The target was a PASTA domain-containing protein from Streptomyces: MKEAVEKDLGFSVRDATDLGRTVDLQHAELWRACLTREGAGTDSIDFGAVPRGETCPSHWNAHVPTPKTPDLIGKDFDKSYTQLLKKGYNSRFIDVFYGGPGIVDQQEISRVHGEICSQSPKPGEPYDPTENVALHVAIGKCPSV

The starting binder was: MLYDNRSIFRGEPLEIEILEEKPDRIIIIVKIRDLNGEIYISRYILYFTPNGKLYDLKRKALN

The predicted pose of the binder on its target:
């Protein structure tokens, strides 16, 4: 007798808090699961997660104060990019311009080395999970003003 | 056109609607099929240099 379960169960990983972050599955190791619930689809499960540096909430959609956009201007790109990912930014919403016009391919991000010259949103602006972060990186040092 | 430029859209653009077109920027709504086959809609503001090179973008997920 064979009762094989050959069907993949549907699951999603969602931000457990009310911040509405899109969990970056390409960097899922930077997140930890806190909660589970029935998902919207047939035989589906939602995992509620937070970045590893955050405290797991006791319930879904727990309130968290809106973070401010970090100040990355003048800092090393490699460290700053990692800092964003650790804060729960999704790599798909980070757009990088390196040494001039033209967006860096997602696959080429590891080749970007240099100083961040400007950013959008500006430092201190409220976090918005629906908007991109745009970083402009010099090859070498940013031009003096 | 941006048909093969996955760096900007992070997927295949299925539909593009131009909302505003100015010499230095274009505002569009783009329906995209991502690498997992999921469909999402985003608004892009694309900024161009005087010689037509993309130098910045803002995008906002709408769905």
């Amino acid at each position: 007798m064979k009762e094989a379960v050959e069907k993949d169960l549907g699951f999603s990983v969602r931000d457990a808090t009310d911040l509405g972050r899109t969990v970056d599955l390409q960097h899922a190791e930077l997140w930890r699961a806190c909660l589970t619930r029935e998902g919207a689809g047939t035989d589906s499960i939602d995992f509620g997660a937070v970045p590893r540096g955050e405290t797991c909430p006791s319930h879904w959609n727990a309130h968290v104060p809106t973070p401010k956009t970090p100040d990355l201007i003048g800092k090393d790109f490699d460290k700053s990019y990692t800092q964003l990912l650790k804060k729960g930014y999704n790599s798909r919403f980070i757009d990088v311009f390196y040494g001039g016009p033209g967006i860096v391919d997602q696959q080429e991000i590891s080749r970007v080395h240099g100083e961040i010259c400007s950013q959008s949103p500006k430092p201190g602006e409220p976090y918005d999970p629906t908007e991109n972060v745009a970083l402009h990186v010099a090859i070498g040092k940013c031009p003096s003003v | 056109m941006l048909y093969d430029n996955r760096s900007i859209f992070r997927g295949e653009p299925l539909e593009i609607e131009i909302l505003e077109e100015k010499p230095d920027r274009i505002i569009i709504i783009v329906k995209i099929r991502d690498l997992n086959g999921e469909i999402y809609i985003s608004r892009y503001i694309l900024y161009f240099t005087p010689n037509g090179k993309l130098y910045d973008l803002k995008r906002k997920a709408l769905n």

All structures and effects on binding here were predicted by a model, not measured in a laboratory.

The first design combined Y55K and L57Y on the binder's fourth strand. Y55 had rested against target P101, while L57 touched target D95 and F97 and hydrogen-bonded through its backbone to N132. Following these changes, predicted binding was far worse than at the start. The binder could not be placed reliably, and the two effects could not be separated.

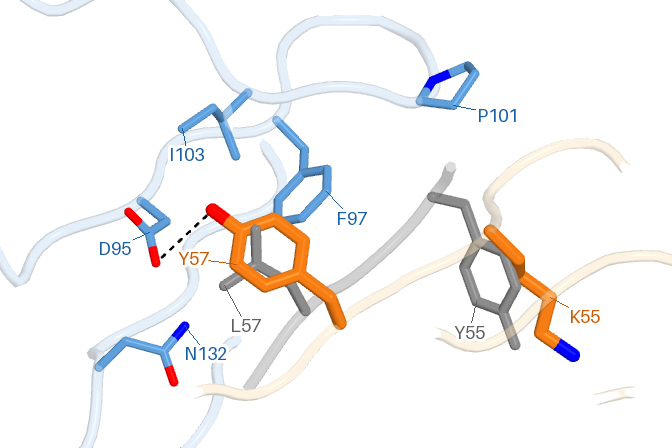
L57Y and Y55K, with old side chains gray, new ones orange, and target D95, F97, P101, I103 and N132 blue. In every panel, a dashed line is a polar contact in that particular model; the text follows the consensus of the predictions, so the two can differ.

Next came L57F alone, replacing that same leucine against target D95 and F97. Basically, it pushed modelled binding downward. The placement was uncertain, but an aromatic ring may fit here less easily than leucine.

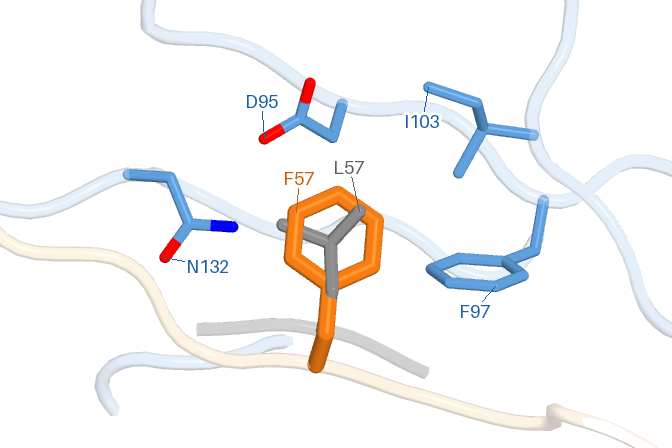
L57F beside target D95, F97, I103 and N132.

L57F was then paired with D56G, which removed a side chain lying against target H136. This variant was one to drop, predicted to bind far worse. No dependable arrangement emerged; flexible glycine may have loosened the strand, adding to the cost of phenylalanine.

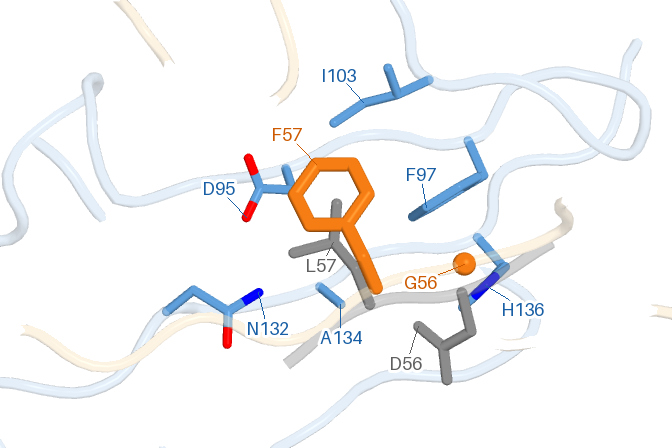
L57F and D56G overlaid on the earlier pose, near target F97 and H136.

K53F replaced a loop lysine touching target P101, and K58Q a strand lysine grazing target S120 and N132. Following both, the target was expected to be bound far more weakly. The complex was too uncertain to show why.

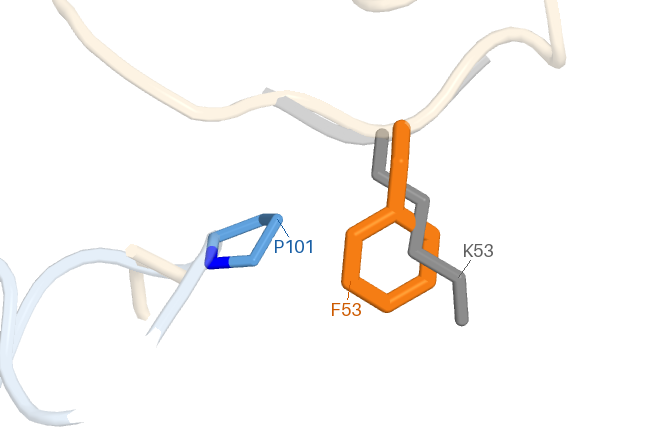
K53F overlaid on the earlier pose, beside target P101.

R10W and L54Q altered two loop residues. R10 had formed a salt bridge with target D95 and hydrogen bonds to I94 and Q106; L54 lay against target F97, its backbone bonded to G102. Together they drove predicted binding sharply down, leaving no clear docking. Losing either the charge or the hydrophobic contact could have been responsible.

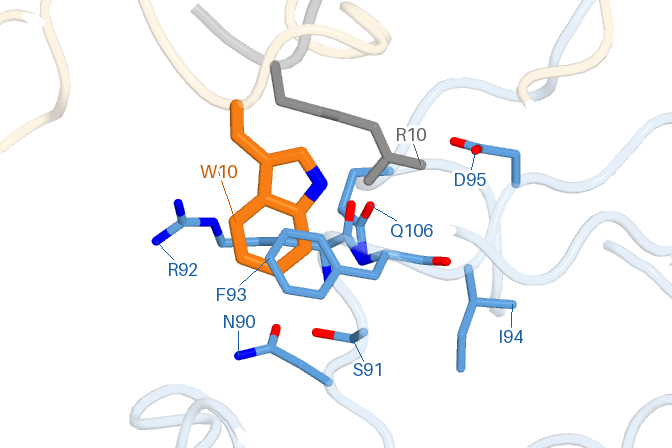
R10W overlaid on the earlier pose, near target R92, D95 and Q106.

K60S shortened a fourth-strand lysine that salt-bridged target D128, hydrogen-bonded to T130 and touched E131. The variant was discarded, with far worse computed binding. Its position was unreliable, but serine presumably lacked the reach and charge for this acidic patch.

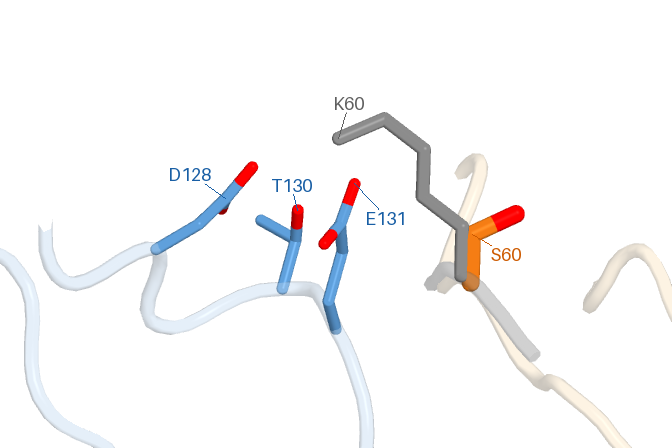
K60S overlaid on the earlier pose, near target D128, T130 and E131.

S7R changed a first-helix serine hydrogen-bonded to target D105, while Y55E removed the ring against target P101. Following this pair, predicted binding was far poorer. Arginine might seem a natural partner for aspartate, but there was no trustworthy complex in which to judge either change.

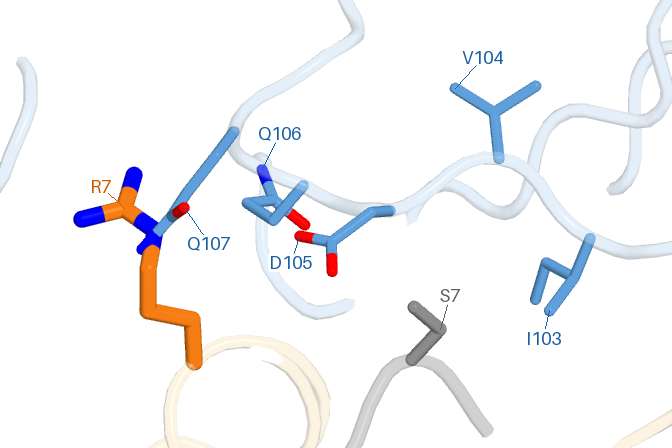
S7R overlaid on the earlier pose, near target I103, D105 and Q106.

R10N and R59K replaced both arginines that salt-bridged target D95. R59, on the fourth strand, also touched target F93 and bonded to the backbones of R92 and N132. Basically, modelled binding went nowhere, and the starting design stayed. N10 bonded to the backbone of target R92, while K59 kept the D95 bridge, suggesting that lysine could satisfy that acid.

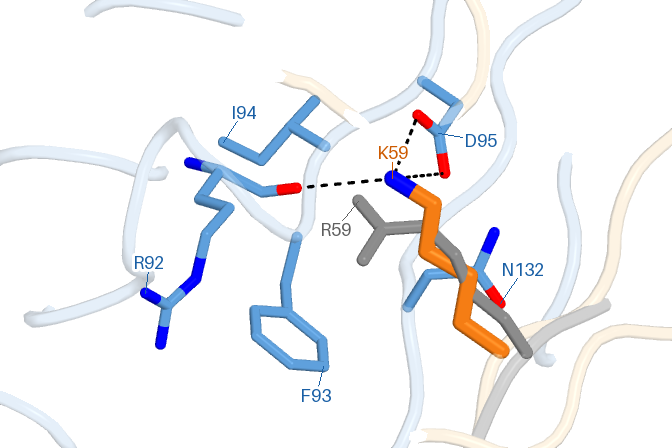
R59K among target R92, F93, D95 and N132.

R59N alone removed that position's charge opposite target D95. The variant brought no real gain or loss in predicted binding and was not retained. N59 kept the backbone bonds to target N132, although both it and binder R10 lost their D95 bridges. Backbone pairing may therefore have mattered more than charge.

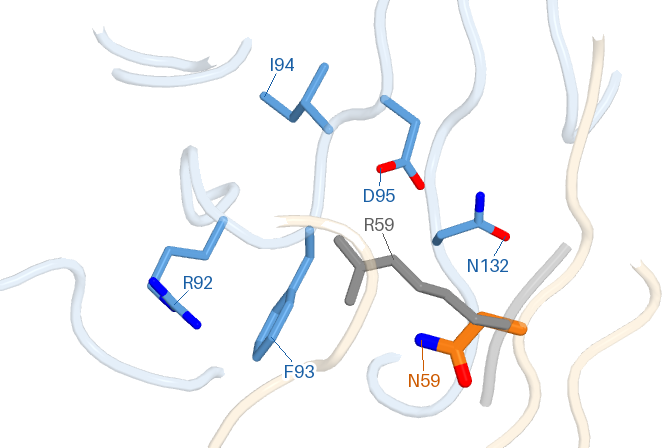
R59N among target R92, F93, D95 and N132.

K60Q put a neutral amide in place of the lysine bridging target D128. Following this change, the target was predicted to be bound less well. The contacts could not be read reliably, but as with serine, the missing positive charge was a likely cause.

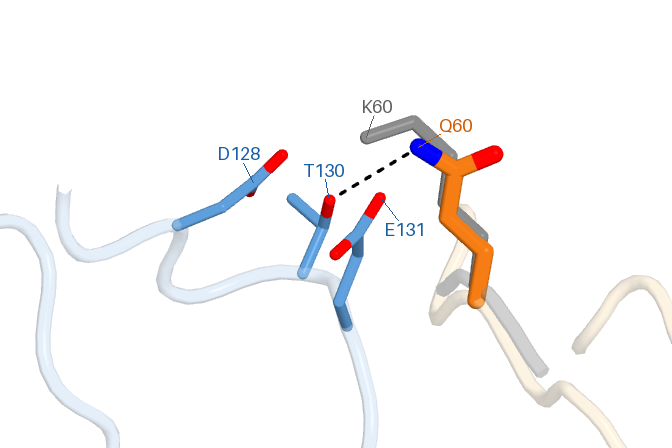
K60Q beside target D128, T130 and E131.

Y3E changed a first-helix tyrosine that had no lasting contact with the target. It pushed computed binding upward and was carried forward. E3 made no steady contact either, though binder R10 gained a hydrogen bond to the backbone of target R92. The benefit was presumably indirect.

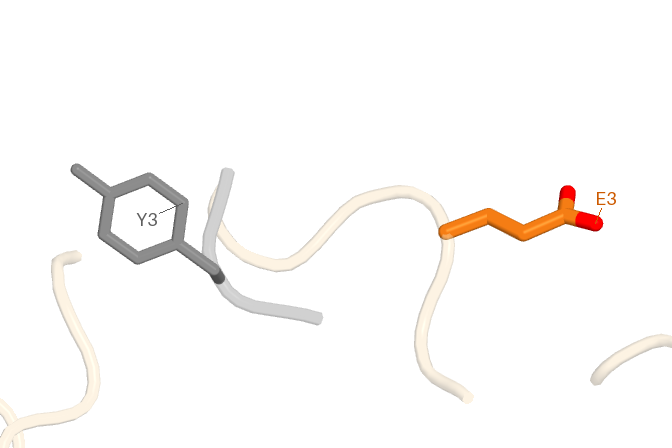
Y3E, with the old binder overlaid on the new pose.

On that background, L54F enlarged the leucine against target F97, and K58L replaced the lysine skimming target S120 and N132. This variant was a drop, predicted to bind far worse than the best design so far. Without a credible placement, crowding at binder position 54 remained only a guess.

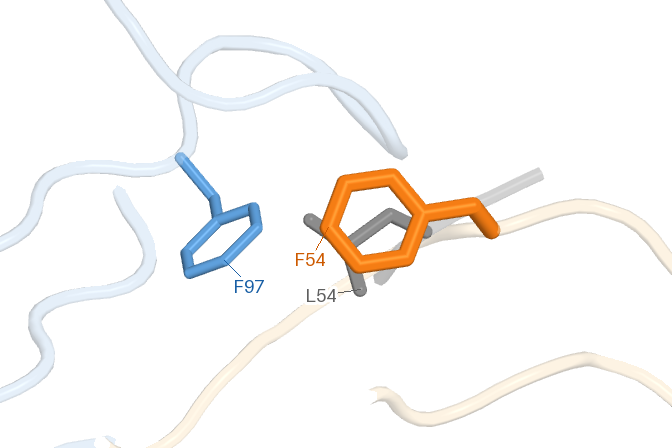
L54F overlaid on the earlier pose, beside target F97.

D34A removed a second-strand acid then only brushing target R92, and R59V replaced the arginine bridging target D95. Following these changes, expected binding was far weaker, with no settled arrangement. Since asparagine had been tolerated at binder position 59, losing that charge alone seemed an insufficient explanation.

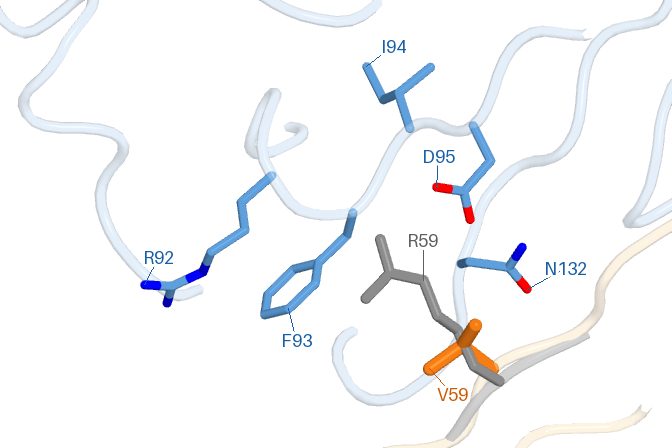
R59V overlaid on the earlier pose, near target R92, D95 and N132.

N36D changed a loop residue with no regular target partner, while Y55K again replaced the tyrosine against target P101. The pair moved predicted binding upward, and both were kept. D36 found no steady partner; K55 lost the P101 packing but retained a backbone hydrogen bond to target H136. These contacts did not explain the gain, though the result cast suspicion on L57Y in the first design.

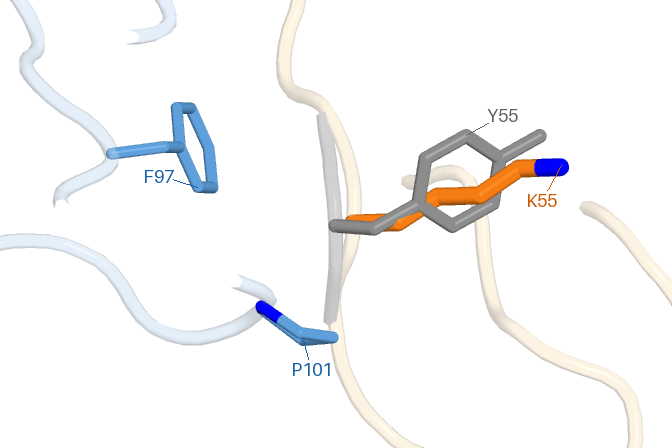
Y55K near target F97 and P101.

L54M and K60R were conservative changes to the residues facing target F97 and D128, respectively. The variant was set aside, with modelled binding below the best design so far. Yet M54 preserved the leucine's contacts, and R60 added a salt bridge to target E131, so the contacts gave no evident reason.

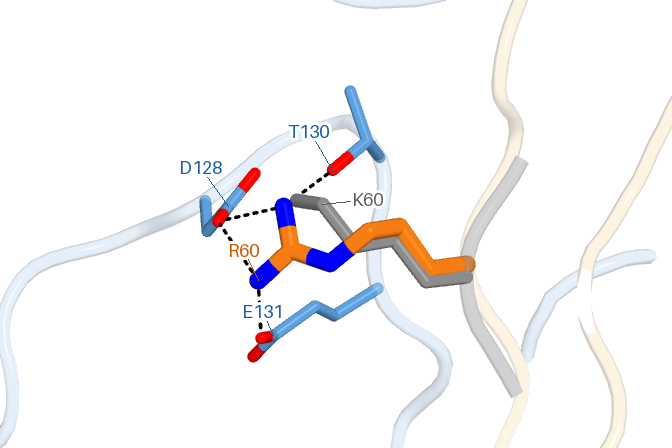
K60R beside target D128, T130 and E131.

S7H replaced the serine bonded to target D105, and A61L enlarged a fourth-strand alanine paired with the backbone of target T130. Following these changes, the target was predicted to be bound far better, and both were carried forward. H7 lay against target I103 and D105 and hydrogen-bonded to the I103 backbone, while L61 preserved the T130 contacts. The larger side chains probably covered more surface, but neither could be credited alone.

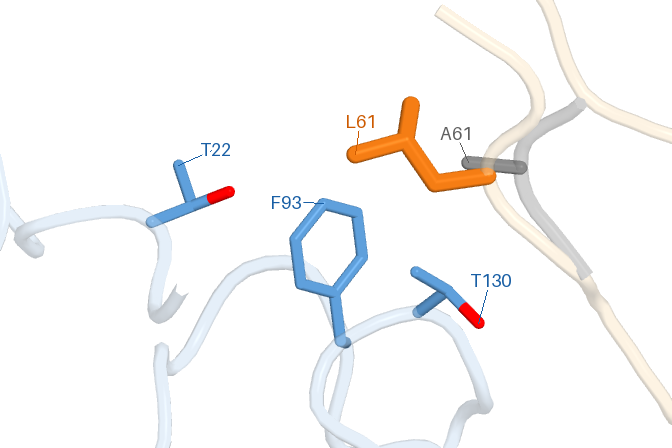
A61L near target T22, F93 and T130.

K55W and K58Y put aromatics in place of strand lysines at the interface's fringe, the former near target F97, P101 and H136, the latter near S120 and N132. Basically, they sent computed binding steeply downward. Neither ring found a lasting contact, and the binder shifted, losing hydrogen bonds to target Q106 and H136 and packing against I103. Their bulk may have disturbed the strand's seating.

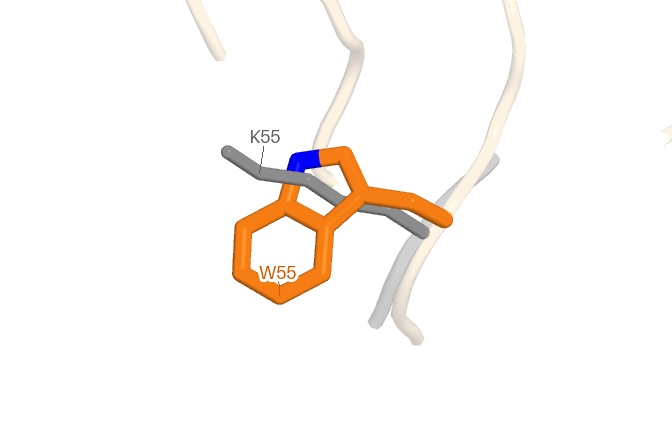
K55W, with the old binder overlaid on the new pose.

Y40S removed a third-strand ring lying against target R92 and F93, and L57F replaced the leucine now touching target I103. This variant was dropped for far worse predicted binding. F57 reached target D95, F97 and I103, but S40 lost the tyrosine's contacts and binder L54 came away from I103. The lost packing may have outweighed the new.

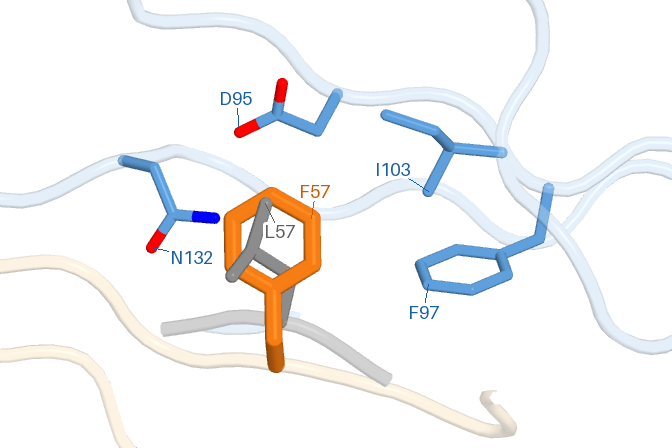
L57F beside target D95, F97, I103 and N132.

H7F replaced the histidine bonded to target I103, and R59E reversed the charge facing target D95. Following both, predicted binding was far worse than for the best design so far. No reliable complex formed in the model; repulsion between acids and phenylalanine's lack of a hydrogen-bonding side chain were both plausible causes.

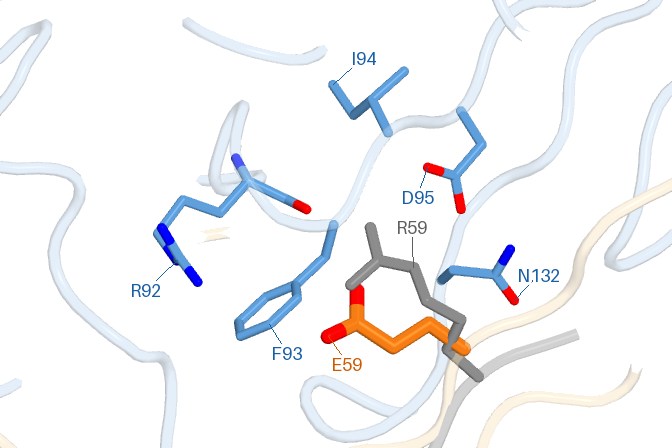
R59E overlaid on the earlier pose, near target R92, D95 and N132.

The best design overall, predicted to bind far better than the start, carried Y3E, S7H, N36D, Y55K and A61L: MLEDNRHIFRGEPLEIEILEEKPDRIIIIVKIRDLDGEIYISRYILYFTPNGKLKDLKRKLLN

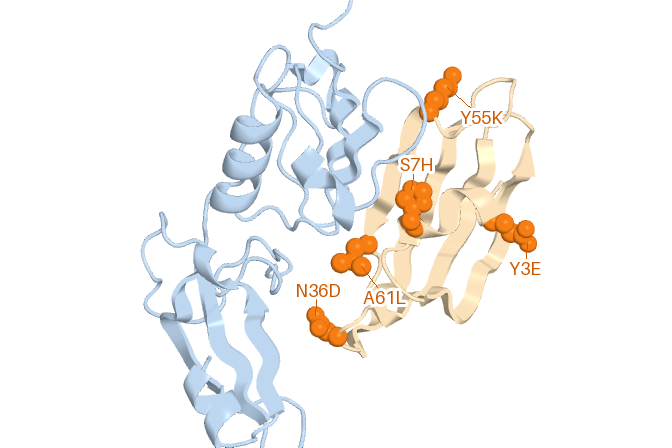
The final complex, with the target pale blue, the binder pale orange and side chains that differ from the start as orange spheres.

The predictions favored a binder whose fourth strand and preceding loop paired with the target's backbone, through position 54 to target G102, 59 to N132 and 61 to T130. They preferred leucines at binder positions 54 and 57 for the hydrophobic patch of target F97 and I103, and specifically lysine at 60 beside target D128. Binder R10 and R59 met target D95, although asparagine at 59, or N10 with K59, did about as well. Binder Y40 and D34 engaged target R92, and binder H7 with L61 gave the largest predicted gain.

The predictions disfavored aromatics at binder position 57 and neutral residues at 60. With less certainty, because these changes came in pairs, they also argued against glycine at 56, valine or glutamate at 59, serine at 40, and replacing the lysines at 55 and 58 with bulky rings.